# Reshaping a nanobody against a Campylobacter XRE regulator

The target is an XRE family transcriptional regulator from Campylobacter, possibly a single domain of it.

Target sequence: MEMIEFEEVLKKTELTKRDFSGLTGVAYQTIINWGSTNKIPPWVSSWLQNYIKSKSYERVKNEVLDIEGIKGD

Starting nanobody, numbered sequentially along the chain: QVQLVESGGGLVQAGGSLRLSCAASGSTLIILEMGWYRQAPGKQREVVATSGIFGRTKYADSVKGRFTISRDNDKNTVDLQMNNLKPEDTADYYCRAEYLTGGARIEDYWGQGTQVTVSS

A model of the two together, with the target as the first chain:
Amino acid sequence: MEMIEFEEVLKKTELTKRDFSGLTGVAYQTIINWGSTNKIPPWVSSWLQNYIKSKSYERVKNEVLDIEGIKGD
Amino acid sequence: QVQLVESGGGLVQAGGSLRLSCAASGSTLIILEMGWYRQAPGKQREVVATSGIFGRTKYADSVKGRFTISRDNDKNTVDLQMNNLKPEDTADYYCRAEYLTGGARIEDYWGQGTQVTVSS
């Protein structure tokens, strides 16, 4: 994964580099340094794909909870 | 092999409505964004509307309040409801899908285009 692709995925998934730092525990400066080496660890792409899947699941779960609120008994 | 298939273009009178549809097939990869672009003769292709994977939408100023984009992530479809059409909306309309590949690359795919003509 190149740095330009990493930044685009963050943008399209509504994450900042600081958000990514907080969620993964990777130091912010380490993330910045990936730009100068143009070497992003292979786990980052997998983490982002799993993050996207997890967030998609949360949206489906929330829709189910809204339906329960409508069906009063 | 990714394919984008567009439909719904045609000829309509000013003030009328059309609904464009686009279906992406040939891959199970994540689609980060889908959208509609248009190109009138002699002009550059411009963004009309986009829909992100988490439902964020963006519209060109010239179509706000008249056009509505909707995306179905299960079917990998994006539709554009175009209301109160004007002659200046006449263009070729193109569907775009932005994929995140298994190699951690971002790849764009485009449909063949569908013509929209708005007569006065």

All structures and binding outcomes here are computed, not measured.

## 1. In which direction does L100G push predicted binding?

Steeply downward from the parent, meaning the best design so far, which here is the starting nanobody. The binder's Leu100, in CDR3, rests against target Val9 and Gln49. Glycine removes that hydrophobic side chain and loosens the backbone, either of which could explain why the candidate cannot be reliably placed on the target.

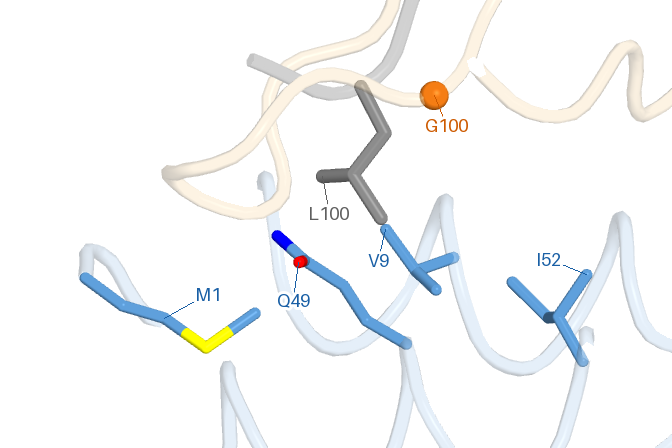
L100G near target Met1, Val9, Gln49 and Ile52, with the old side chain gray, the new residue orange and the target's residues blue. These views use one predicted model apiece and draw its polar contacts as dashes; a bond that most other predictions lack is treated as absent in the text.

## 2. Is it fair to claim that E98R with T101L makes a better predicted binder?

No, it makes a far worse one. In the parent's CDR3, Glu98 forms a salt bridge with target Lys12 despite lying near the like-charged Glu8, while Thr101 only grazes target Gln49. The candidate's binding mode is uncertain. Arginine would plausibly repel Lys12, but the leucine may share the blame.

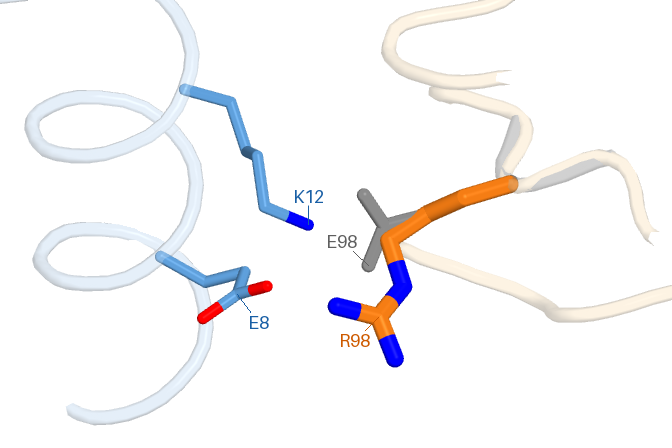
E98R, laid onto the parent's pose, with target Glu8 and Lys12.

## 3. Do F54Y and R56Y together strengthen modelled binding?

No, they weaken it. The binder's Phe54, in CDR2, nestles among target Thr13, Ile52, Lys55 and Arg59 and forms a backbone hydrogen bond to Arg59. The binder's Arg56 merely brushes target Glu14. With two tyrosines, no dependable pose emerges. An added hydroxyl may suit the phenylalanine's site poorly, though the substitutions cannot be judged separately.

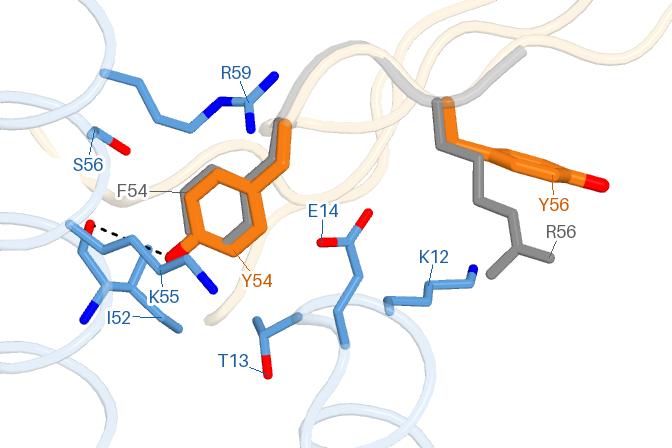
F54Y and R56Y, with target residues including Thr13, Glu14, Ile52, Lys55 and Arg59.

## 4. Does I30L undermine the parent's predicted binding?

Yes, severely. The binder's Ile30, in CDR1, lies against target Gln49 and Ile52, and with leucine the complex is no longer modelled with confidence. The two side chains are alike in size and hydrophobicity but branch at different carbons, so shape seems to matter here.

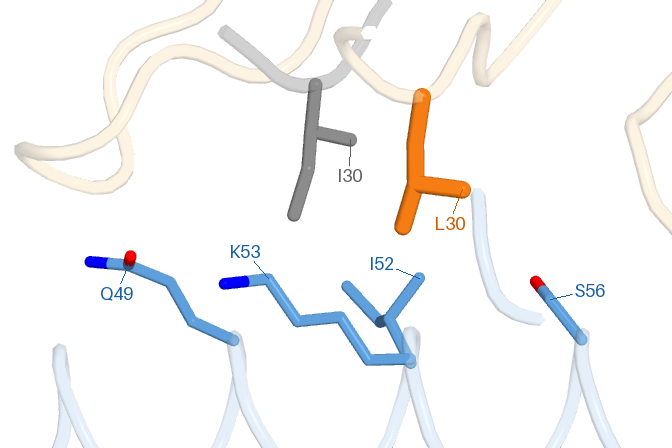
I30L beside target Gln49, Ile52, Lys53 and Ser56.

## 5. Is computed binding worse or better with L100F and I106R?

Worse. Both substitutions alter CDR3 contacts: Leu100 meets target Val9 and Gln49, and Ile106 lies along target Glu5, Glu8 and Val9. The candidate has no trustworthy pose. Arginine might seem a match for those glutamates, but the pair replaces both aliphatic side chains covering Val9, which may be the greater cost.

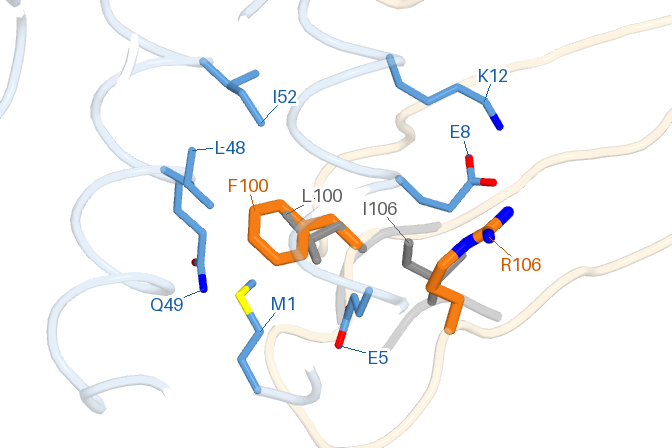
L100F and I106R, with target residues including Met1, Glu5, Glu8, Gln49 and Ile52.

## 6. Is the candidate with G103S and A104G expected to hold the target more tightly?

Seemingly yes. In the parent's CDR3, Gly103 has no steady contact and Ala104 leans on target Met1. Now Ser103 skims target Met1 and Ser45, and Gly104 forms a backbone hydrogen bond to Ser45. The binder's Thr101 and Gly102 also gain backbone hydrogen bonds to target Gln49.

Shifting the flexible glycine one place along may let the loop settle closer, although neither substitution can be credited alone. Both are carried forward in the new parent.

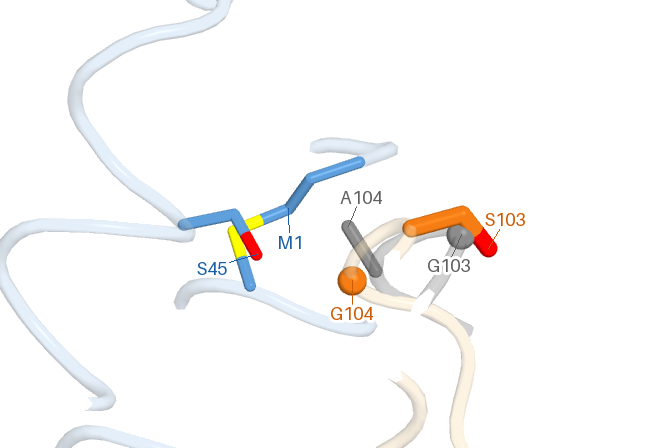
G103S and A104G with target Met1 and Ser45.

## 7. Which way does I30P move predicted binding?

Downward. The parent's Ile30 now reaches target Gln49, Ile52 and Lys53, and proline loses Lys53. Despite some new contacts elsewhere, the binder's Glu33 gives up its salt bridge to target Lys12, and Phe54 leaves target Ile52. The rigid ring may shift CDR1 unfavorably in this parent.

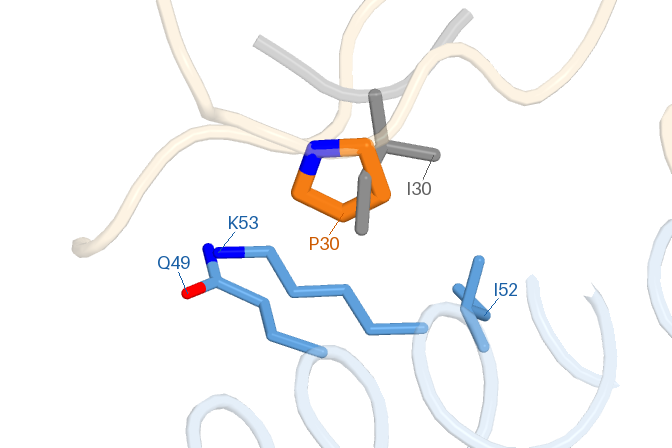
I30P beside target Gln49, Ile52 and Lys53.

## 8. Should we agree that L32P with E98W improves modelled binding?

No, it is far worse. Both original binder residues engage target Lys12, Leu32 from CDR1 by packing and Glu98 by a salt bridge. The candidate finds no convincing placement. Proline constrains the backbone and tryptophan is bulky and uncharged, so both could disturb the arrangement around that lysine.

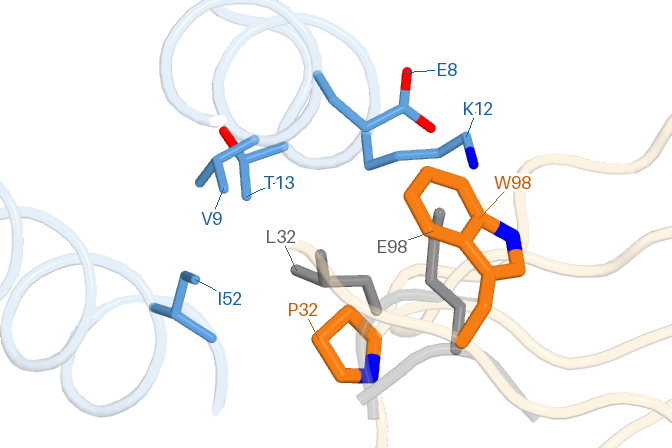
L32P and E98W, laid onto the parent's pose, with target Glu8, Val9, Lys12, Thr13 and Ile52.

## 9. Does G102S strengthen predicted binding?

No, it stays about the same, and the parent is kept. Serine at this CDR3 position preserves glycine's backbone hydrogen bond to target Gln49, and the binder's Arg105 gains packing against target Glu5. A bond made through the backbone probably asks little of the side chain.

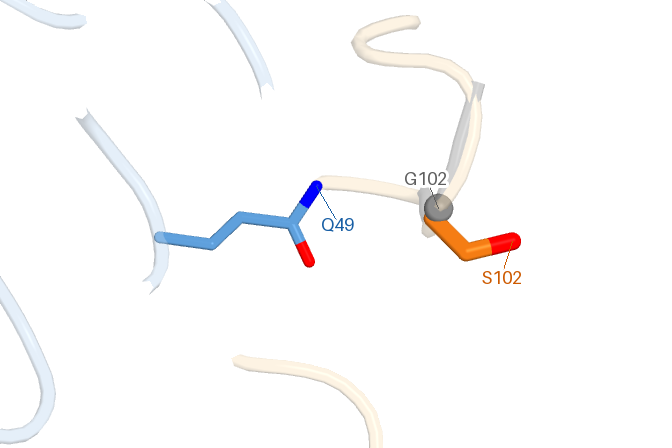
G102S with target Gln49.

## 10. Does I53V erode the parent's expected binding?

No, it keeps pace, though it is not adopted. At this CDR2 position, isoleucine and valine alike make only glancing contact with target Lys12, Ile52 and Ser56, so one carbon fewer probably matters little. Among other small shifts, the binder's Arg105 trades its salt bridge with target Glu5 for packing.

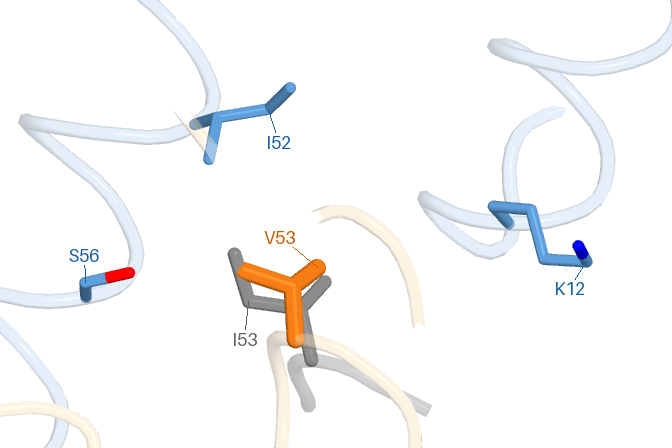
I53V near target Lys12, Ile52 and Ser56.

## 11. Is modelled binding worse or better with L29D?

Better, and this candidate becomes the parent. Neither leucine nor aspartate at this CDR1 position touches the target steadily. Elsewhere, the binder's Glu98 gains packing against target Glu8, its Lys58 moves away from the like-charged target Lys11, and its Gly104 loses the hydrogen bond to target Ser45. These mixed changes do not clearly explain the gain.

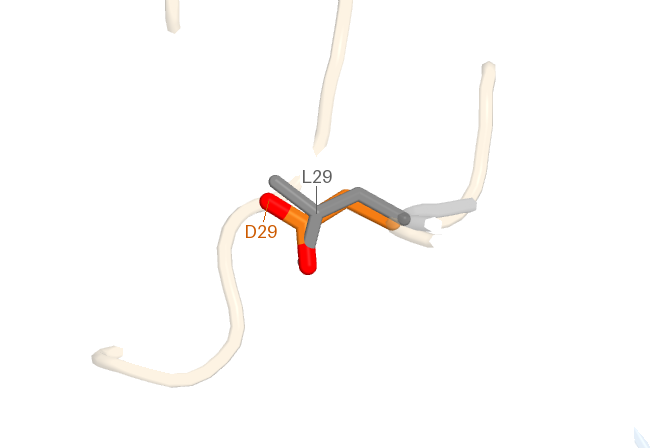
L29D, with no target residue close enough to be drawn.

## 12. On this parent, does I30P give a tighter predicted hold?

Seemingly not; the grip stays similar, and Ile30 is retained. This time proline keeps the contacts with target Gln49, Ile52 and Lys53. The binder again loses Glu33's salt bridge and Phe54's contact with Ile52. However, its Asp29 now hydrogen-bonds to target Gln49, its Thr28 forms a backbone hydrogen bond to Lys53, and its Leu32 reaches Val9.

These gains may offset the losses. Proline's predicted cost appears to depend on its neighbor, since this parent differs from the previous one only at position 29.

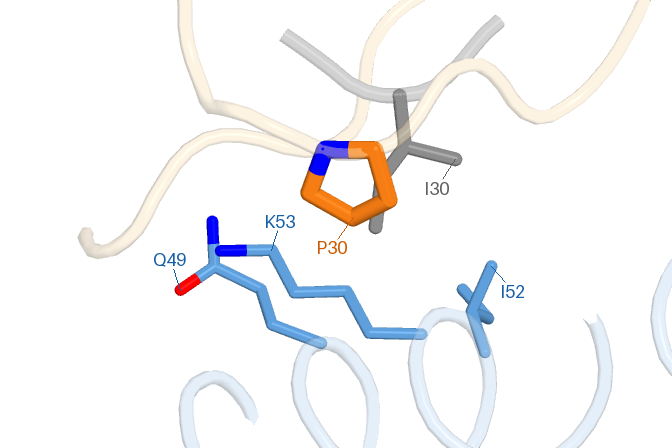
I30P with target Gln49, Ile52 and Lys53.

## 13. In which direction does G102T push computed binding?

Essentially nowhere, so Gly102 stays. Threonine, like serine before it, preserves the binder's backbone hydrogen bond to target Gln49. The position seems to accept a small polar side chain without profiting from it.

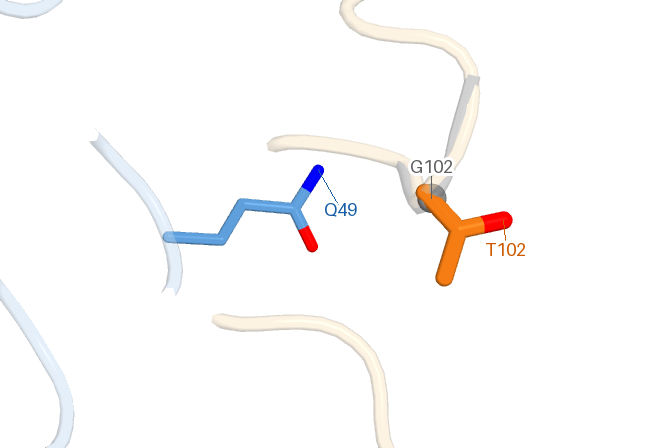
G102T with target Gln49.

## 14. Is it true that F54Y with G102H makes a better predicted binder?

No, it makes a worse one. The binder's His102 keeps the backbone hydrogen bond to target Gln49. Tyr54 retains target Thr13, Lys55 and the backbone bond to Arg59, but loses packing against Ile52 and Arg59. The binder's Glu98 also stops packing against target Glu8. The lost contacts point toward tyrosine, though it is never tested alone.

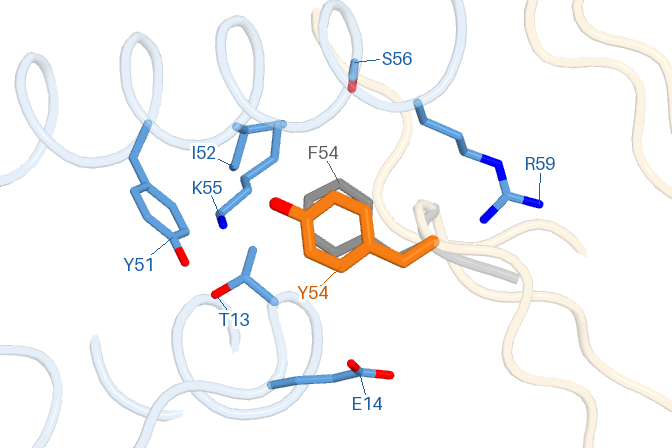
F54Y, with target residues including Thr13, Ile52, Lys55 and Arg59.

## 15. Do F54V and S103P strengthen expected binding?

No, it becomes much weaker. Valine removes the binder's aromatic ring from among target Thr13, Ile52, Lys55 and Arg59. Proline replaces a CDR3 serine that only lightly touches target Met1 and Ser45, but it could stiffen the loop. The resulting pose is too uncertain to show which matters more.

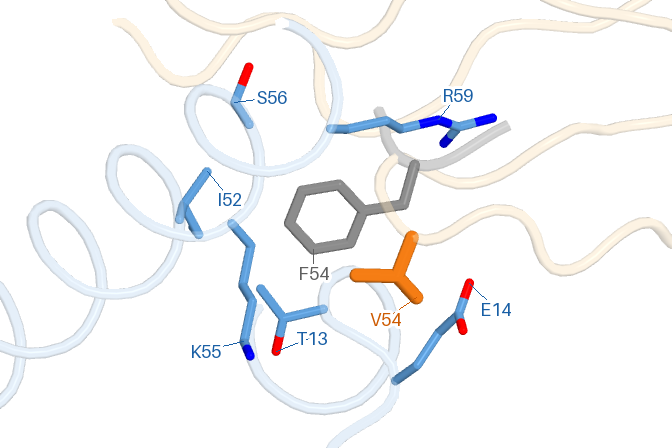
F54V, with target residues including Thr13, Ile52, Lys55 and Arg59.

## 16. Does L32F undercut the parent's modelled binding?

Yes. Phenylalanine keeps leucine's contact with target Lys12 and adds target Ile52, and neighboring loops gain some packing. However, the binder's Glu33 loses its salt bridge to Lys12, and Phe54 no longer lies against target Arg59. The larger ring may crowd out interactions worth more than those it adds.

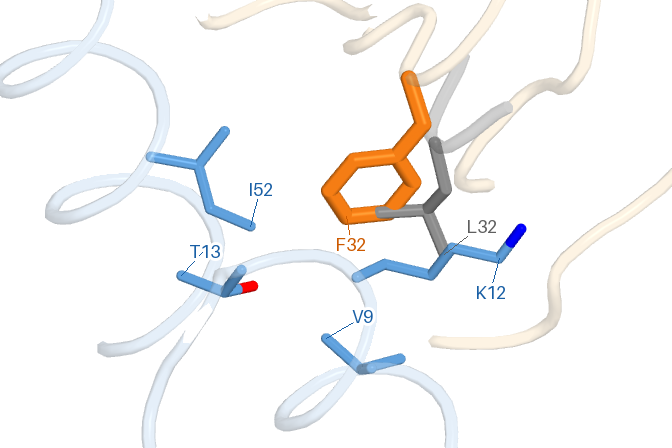
L32F among target Val9, Lys12, Thr13 and Ile52.

## 17. Is predicted binding worse or better with F54V alone?

Worse. Of the contacts made by the binder's Phe54, valine keeps only target Thr13, losing Ile52, Lys55 and Arg59 along with the backbone hydrogen bond. The binder's Ile53 moves against target Ile52, apparently without compensating. Valine seems too small to span this site. The drop is milder than with S103P included, suggesting that the proline adds harm of its own.

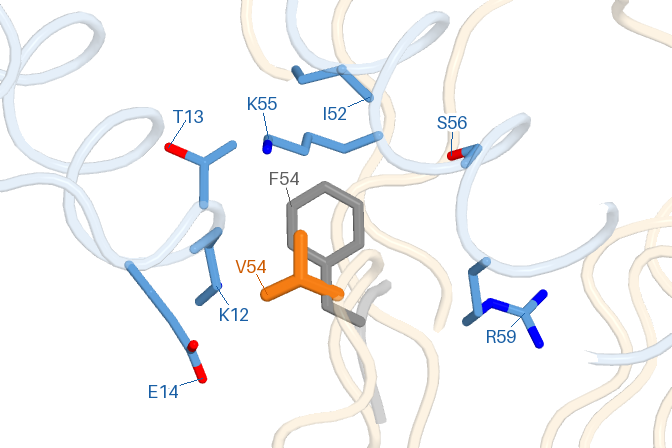
F54V, with target residues including Lys12, Thr13, Ile52, Lys55 and Arg59.

## 18. Is the G52S candidate expected to grip the target more tightly?

Seemingly yes, and the substitution is kept. The binder's Gly52, in CDR2, has no steady contact, whereas serine sits against target Lys12. The binder's Leu32 also reaches target Val9, although Lys58 returns to the vicinity of target Lys11. The small side chain probably fills spare room beside Lys12 while leaving its salt bridges intact.

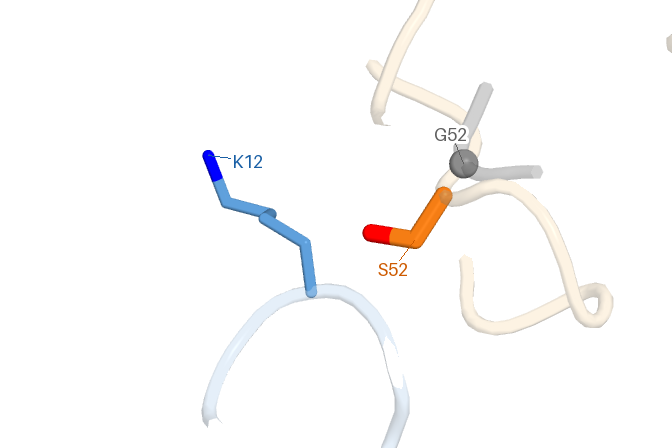
G52S with target Lys12.

## What does this target want from a binder?

The best design carries L29D, G52S, G103S and A104G. It is predicted to bind far better than the starting nanobody, with a confidently modelled interface.

Final sequence: QVQLVESGGGLVQAGGSLRLSCAASGSTDIILEMGWYRQAPGKQREVVATSSIFGRTKYADSVKGRFTISRDNDKNTVDLQMNNLKPEDTADYYCRAEYLTGSGRIEDYWGQGTQVTVSS

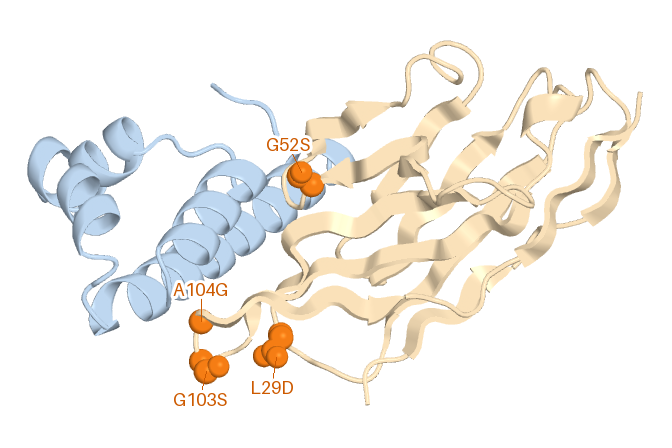
The final complex, with the target pale blue, the binder pale orange and the side chains that differ from the start as orange spheres.

The predictions favor surrounding target Lys12 with acidic partners at binder positions 33 and 98, and with modestly sized packing residues, Leu32 and Ser52. They favor phenylalanine at position 54, spanning target Thr13, Ile52, Lys55 and Arg59. Aliphatic side chains carry much of the rest: Ile30 against target Gln49, Ile52 and Lys53, Leu100 against Val9 and Gln49, and Ile106 against Glu5 and Glu8.

In CDR3, they favor the Ser103 and Gly104 pair, which accompanies backbone hydrogen bonds from positions 101 and 102 to target Gln49. Glycine, serine and threonine serve about equally at 102. Aspartate is preferred to leucine at 29, for reasons that remain unclear.

The predictions argue against shrinking Phe54, stripping Leu100 of its side chain, enlarging Leu32 or swapping Ile30 for leucine. Proline at 30 is neutral at best. Replacing Glu98 or Ile106, or placing tyrosine at 54, also looks risky, though that evidence comes only from paired substitutions.